# A nanobody interface on a right-handed beta helix protein

The target is a right-handed beta helix domain-containing protein from unclassified Methylococcaceae, with the sequence: MYELTVSGDIEIYGYEIAIDDLKGINVQDSYIGRNLIVESNAVRNINLAYNQVGKNIIVKRNDTIASMWVEGNTAGNRVVCKGNIPVPTNNKANFAPKGVEGQCADLI

The starting binder is a nanobody of 116 residues: QLQLVESGGGLVQAGGSLRLSCTASGSGYAMGWFRQGPGKEREFVAVITAVGGRTYYVDSVKGRFTISRDNAKNTLYLQMNSLKSEDTAVYYCAALTTGGTADYYWGKGTRVTVSS

The two are predicted to dock like this:
């Protein structure tokens, strides 16, 4: 997902690595009016980068092979990262007035 | 630029075993094995994560192949047991790039021939 505008929520849930297709999750440079929720995915990589999210960014119980990036996002409420393997990382700070929490707490 | 060098391929009878090795010039990558049989496209075989050592296999090799790594030596292994003629292929070592683009660094390949 790249340069999208969505008025509601985006929820990415329950994806698994396919035998012939090591795909990742990419949500980049997007505007999301409510929540960005990425939970319970077993994929190649997760990249949540440079998004503007009206409420929360929630990243829970994901399992990646190559990388997990949560960087440069602005959330209206919180960024919450819990139970992810590996722990998410960044090159650019995330901003959320109600807190960047859990595994992502140091990505400010 | 990551460099990957495979070794350990050869000729083996069906039911036999081989161990492939791949030495990397750098660290921190999830790494895996792909193979390309005669007249076929390159296909996924196995992958191991950089952290935690978690492994994933294509169904056709589960229970027969074991992927492992030695992080101190920057070396990836594939133990191949109970080999079948359909396992005949060039086996490629791969390192998975990071970020938003799903790409790979590739080795040159090592040939495995399984005779009946």
């Amino acid at each position: 997902m790249y340069e999208l505008t969505v008025s509601g929520d985006i929820e990415i849930y329950g994806y698994e690595i396919a035998i012939d297709d090591l795909k990742g999750i990419n949500v980049q440079d997007s505007y999301i009016g409510r929540n960005l929720i990425v939970e319970s995915n077993a994929v190649r990589n997760i990249n949540l980068a440079y998004n503007q999210v009206g409420k929360n960014i929630i990243v829970k119980r994901n399992d990646t092979i190559a990388s997990m990036w949560v960087e440069g996002n602005t959330a209206g409420n919180r960024v919450v990262c819990k139970g992810n393997i590996p722990v998410p990382t960044n090159n650019k700070a995330n901003f959320a007035p109600k807190g960047v929490e859990g595994q992502c707490a140091d990505l400010i | 630029q990551l460099q990957l060098v495979e070794s350990g391929g050869g000729l083996v009878q069906a039911g036999g075993s081989l161990r492939l090795s791949c030495t990397a010039s750098g660290s921190g990558y999830a790494m895996g094995w792909f193979r390309q049989g005669p007249g076929k496209e390159r296909e996924f075989v196995a992958v191991i994560t950089a952290v935690g050592g978690r492994t994933y296999y294509v169904d056709s090799v589960k229970g027969r192949f074991t992927i492992s790594r030695d992080n101190a030596k920057n070396t990836l292994y594939l133990q191949m047991n109970s080999l079948k003629s359909e396992d005949t292929a060039v086996y490629y070592c791969a390192a998975l790039t990071t970020g938003g683009t799903a790409d790979y660094y590739w080795g040159k390949g090592t040939r495995v021939t399984v005779s009946s």

The site spans the target's helical Ile19, its strand residues Asn45 and Ser67, and loops carrying Leu22, Arg44 and Asp63 to Ala66. Binder residues Ala30, Val47, Thr49 and Tyr56 gather around target Ile65, while the third complementarity-determining region (CDR3) runs past target Arg44, Asn45 and Ser67. Numbering is sequential along each chain and follows no antibody scheme. All structures here are computed, so every effect on binding is a prediction rather than a measurement. Each design is compared with the baseline, the best design up to that point.

## Around target Ile65 and Ser67

The first design combines V47F and G99A. Binder Val47 rests against target Ile65, and Gly99 forms backbone hydrogen bonds with target Asn45 and Ser67. In this binder, the pair greatly reduces predicted binding. No reliable pose emerges, and neither edit can be blamed alone.

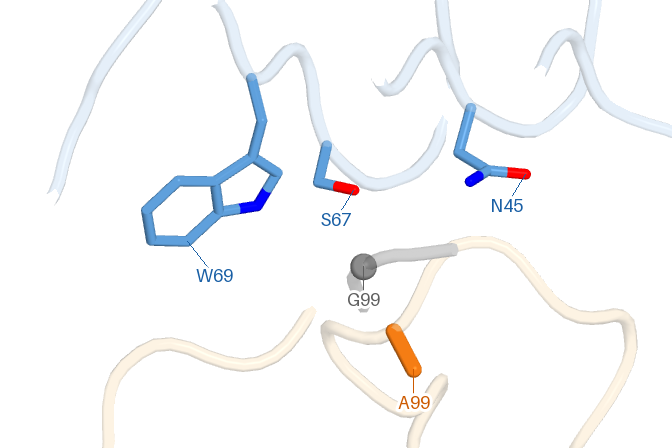
G99A beside target Asn45, Ser67 and Trp69, with the old residue in gray, the new in orange and the target's residues in blue. Dashes in these pictures mark polar contacts in a single prediction; the description keeps to bonds found in a majority of the models.

L96P and T101R replace a leucine lying against target Arg44 and Ala66 and a threonine that grazes that arginine. Modelled engagement of the target by this variant wanes sharply. Its placement is uncertain; lost leucine packing or a positive charge near target Arg44 could each be responsible.

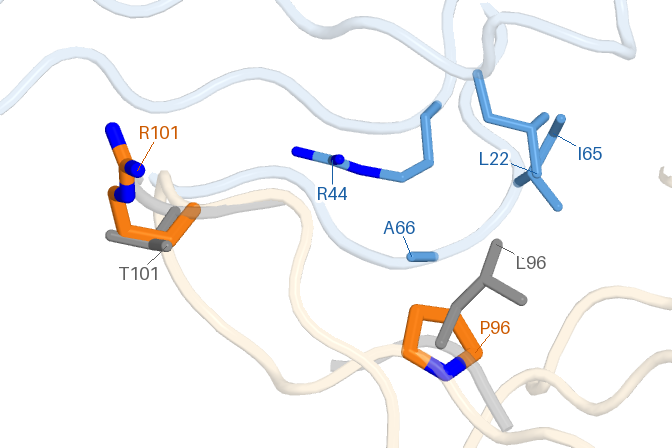
L96P and T101R near target Leu22, Arg44, Ile65 and Ala66.

Y56R exchanges a tyrosine touching target Ile65 for arginine. Applied to the baseline, it disfavors predicted binding. No dependable pose is available, but an aromatic ring plausibly suits this hydrophobic neighbor better than a flexible, charged chain.

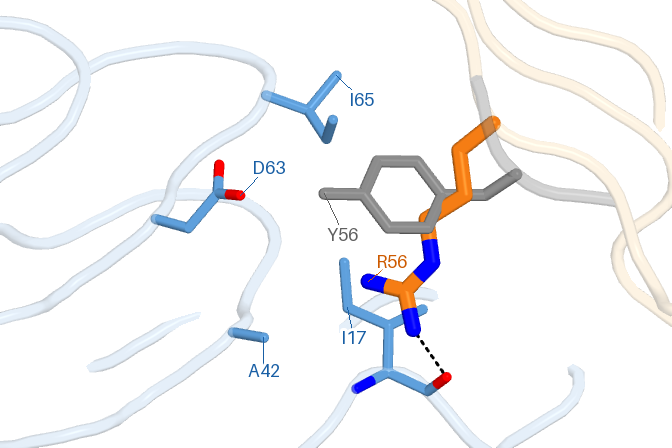
Y56R near target Ile17, Asp63 and Ile65.

G99Y puts a ring on the glycine whose backbone bonds to target Asn45 and Ser67. The resulting design is expected to bind more loosely than the baseline, which remains the starting sequence. Its contacts cannot be assigned, though the loop may need glycine's small size or backbone freedom here.

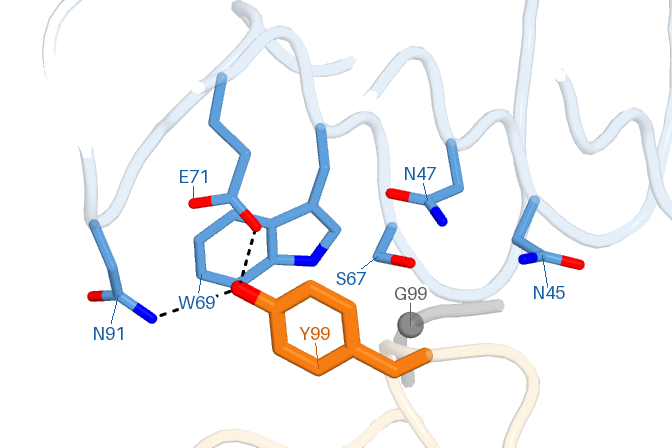
G99Y near target Asn45, Asn47, Ser67 and Trp69.

## The CDR3 tip and the framework

G100P alters a glycine that only brushes target Asn26, Asn45 and Asn47. With it installed, the nanobody is predicted to be a superior binder, and the edit is carried forward. Pro100 lies against target Trp69 and makes a backbone hydrogen bond to target Asn45. The binder's Thr98 backbone also bonds to that tryptophan, while the bonds from binder Thr97 to target Arg44 and from binder Gly99 to target Asn45 disappear. Proline probably helps by stiffening the loop while offering a compact nonpolar ring to the tryptophan.

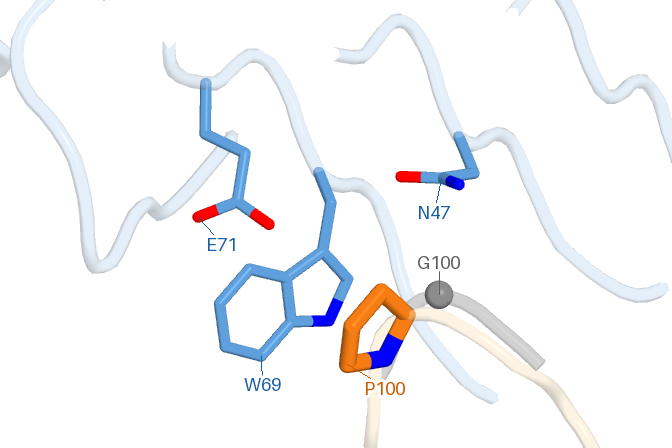
G100P near target Asn47, Trp69 and Glu71, with the old binder laid onto the new pose.

P100F replaces that proline, with its contacts to target Asn45 and Trp69, by phenylalanine. Relative to the baseline, it weakens the modelled association. Phe100 reaches target Gln28, Asn47, Ala49 and Trp69, and its backbone bond moves to Asn47, but binder Gly99 loses its bond to target Ser67. Broader contact apparently cannot substitute for the loop shape that proline sets.

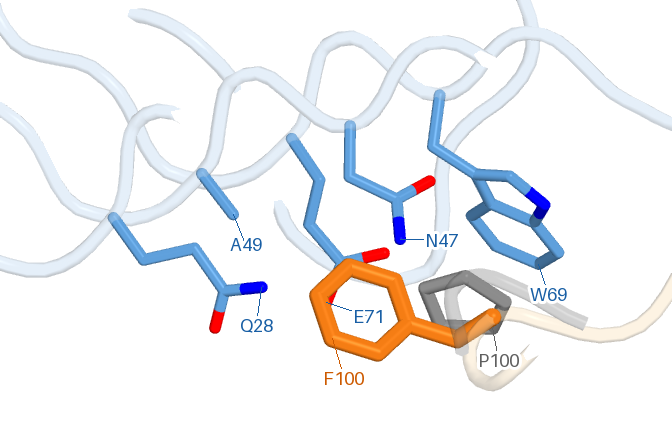
P100F near target Gln28, Asn47, Ala49 and Trp69.

P100A leaves a methyl group where proline meets target Trp69. In this binder, the edit reduces predicted binding. Ala100 merely skims the surface, losing both the tryptophan contact and the bond to target Asn45, which suggests that being small and nonpolar is not enough.

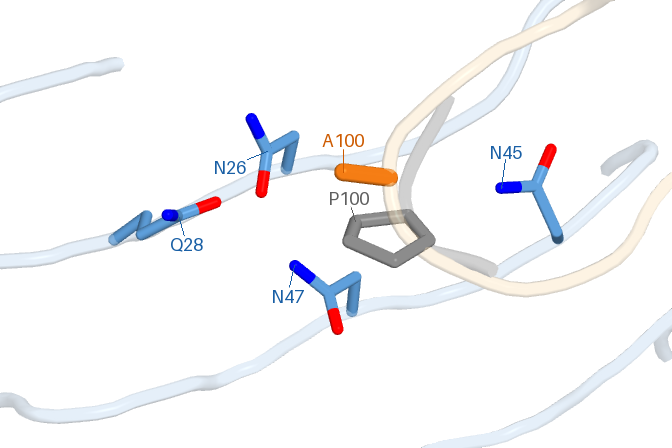
P100A near target Asn26, Gln28, Asn45 and Asn47, with the old binder overlaid on the new pose.

V47M lengthens the framework side chain that touches target Ile65. Computed engagement of the target by this variant wanes. Met47 touches the same residue, so the contacts do not explain the result; a short, branched side chain may simply fit better.

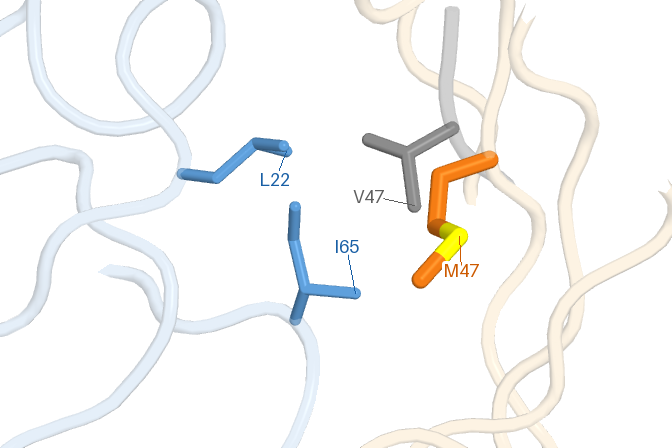
V47M beside target Leu22 and Ile65.

P100I substitutes isoleucine for the proline engaging target Asn45 and Trp69. Applied to the baseline, it strongly disfavors predicted binding. No trustworthy pose results. As with phenylalanine and alanine, hydrophobicity without proline's ring seems insufficient.

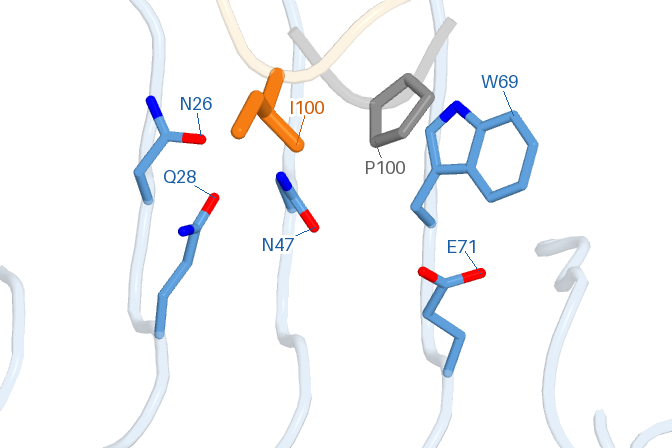
P100I near target Asn26, Asn47, Trp69 and Glu71.

T98P changes a threonine whose backbone bonds to target Trp69. The resulting design is expected to bind more tightly than the baseline and takes its place. Pro98 keeps the same bond, so the contacts offer no explanation, although proline may hold the backbone ready in its bound shape.

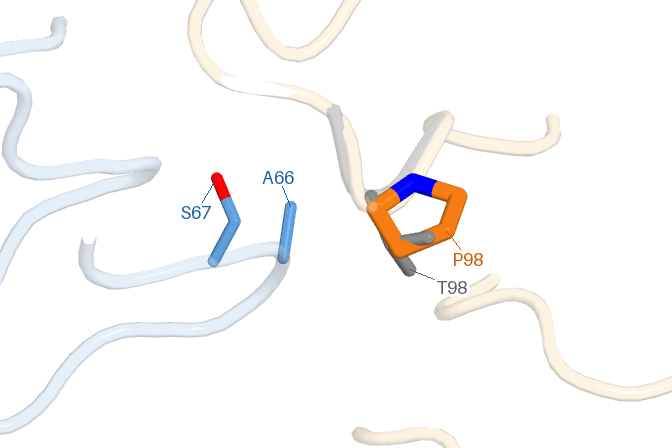
T98P near target Ala66 and Ser67.

## Target Arg44 and the adjoining CDR3

L96I moves the branch point of a side chain nestled against target Arg44 and Ala66. With it installed, the nanobody is predicted to be a roughly equivalent binder, and leucine stays. Ile96 keeps both contacts, suggesting that either aliphatic shape fits.

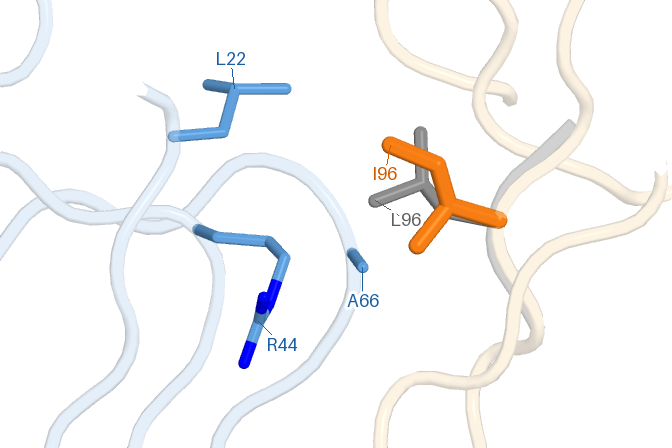
L96I near target Leu22, Arg44 and Ala66.

V51D and Y104F come together. Binder Val51 has no consistent target contact, whereas Tyr104 leans on target Arg44 and hydrogen-bonds to it. Relative to the baseline, the pair strengthens the modelled association, and both edits are kept. Asp51 likewise lacks a steady partner. Phe104 gives up the hydrogen bond but touches target Leu22 as well as Arg44, and binder Ala30, Phe44 and Arg54 gain packing against target Ala66, Asp21 and Asp63, respectively. A less polar ring may suit the leucine, but neither edit is tested alone.

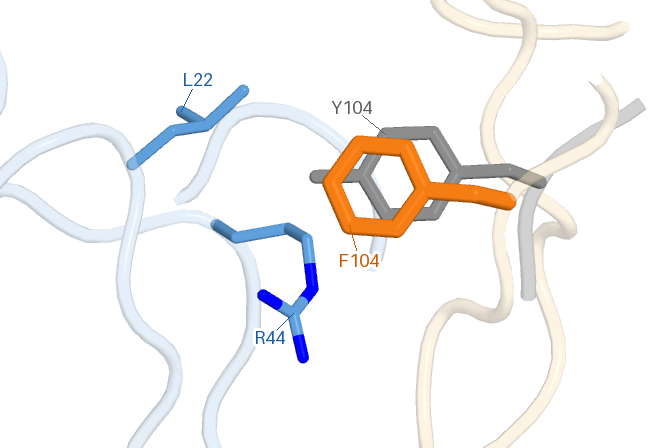
Y104F beside target Leu22 and Arg44.

T97D places a negative charge where threonine lightly touches target Ala66. In this binder, the edit does not appreciably alter predicted binding and is not retained. Asp97 is just as peripheral, which probably explains the tolerance.

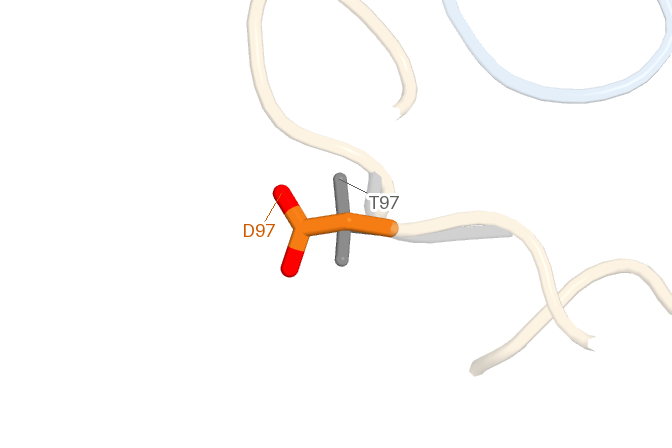
T97D, with no target residue close enough to be drawn.

A102G and F104L affect an alanine touching target Arg44 and Asn45 and the ring lying against target Leu22 and Arg44. Modelled engagement by this variant falls steeply. Gly102 retains the backbone bond to target Arg44 but loses alanine's packing, and Leu104 scarcely reaches either of the ring's partners. The lost packing is a likely cause, though each edit's share is unknown.

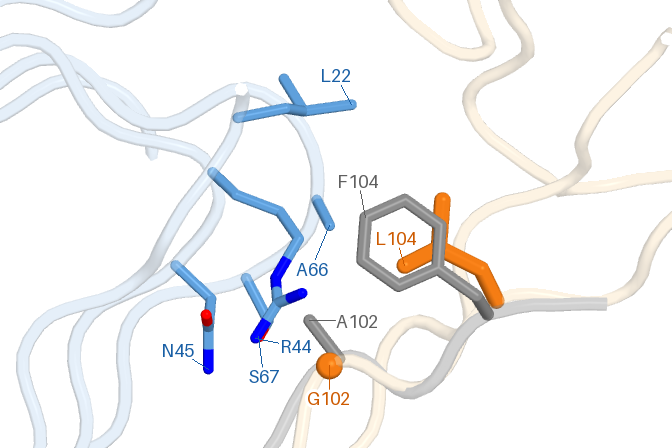
A102G and F104L near target Leu22, Arg44 and Asn45.

F104D swaps the ring against target Leu22 and Arg44 for a carboxylate. Applied to the baseline, it strongly disfavors predicted binding. Asp104 forms a salt bridge with target Arg44, but the ring's packing is gone, binder Ala30 and Leu96 leave target Ala66, and binder Pro98 loses its bond to target Trp69. Charge pairing appears to be a poor exchange for aromatic coverage here.

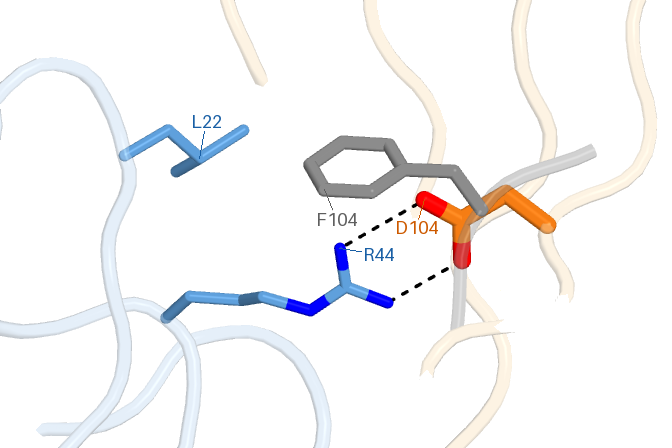
F104D beside target Leu22 and Arg44.

P100S puts serine in place of the proline, which in this baseline touches target Asn47 and Trp69 and bonds to target Asn45. The resulting design is expected to bind far more loosely. The pose shifts, Ser100 makes only glancing contact, and binder Phe34 and Phe44 part from target Leu22 and Ile17, respectively. Relaxing the loop may therefore unsettle the framework contacts too.

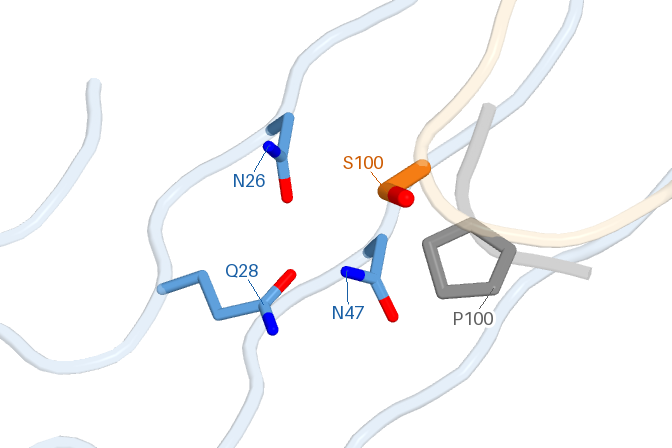
P100S near target Asn26, Gln28 and Asn47, with the old binder superposed on the new pose.

## The interface as a whole

The best design overall carries V51D, T98P, G100P and Y104F: QLQLVESGGGLVQAGGSLRLSCTASGSGYAMGWFRQGPGKEREFVAVITADGGRTYYVDSVKGRFTISRDNAKNTLYLQMNSLKSEDTAVYYCAALTPGPTADFYWGKGTRVTVSS

It is predicted to bind far better than the starting nanobody, and its interface is modelled with moderate confidence.

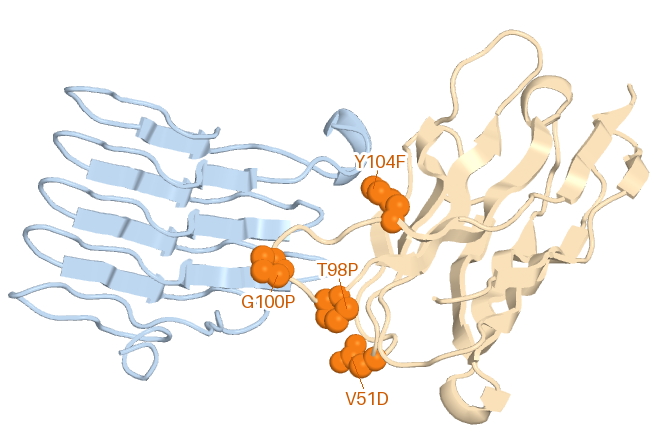
The whole final complex, with the target in pale blue, the binder in pale orange and the side chains that differ from the start as orange spheres.

The predictions favor a binder whose CDR3 presents Pro98, Gly99 and Pro100, with backbone hydrogen bonds to target Trp69, Ser67 and Asn45, respectively. Around target Arg44 they favor packing, supplied by leucine or isoleucine at binder position 96, alanine at 102 and an aromatic ring at 104, although Ala102 and the choice of phenylalanine over tyrosine are tested only in paired edits. Target Ile65 is best served by the binder's compact Val47 and aromatic Tyr56. Binder Phe34 and Phe44 on target Leu22, and the salt bridge from binder Arg54 to target Asp63, also support the modelled interface but are never varied.

Binder position 97 accepts threonine or aspartate. The predictions argue against replacing Pro100, adding bulk at binder positions 47 or 99, and trading the rings at 56 and 104 for charged side chains, even where a salt bridge results.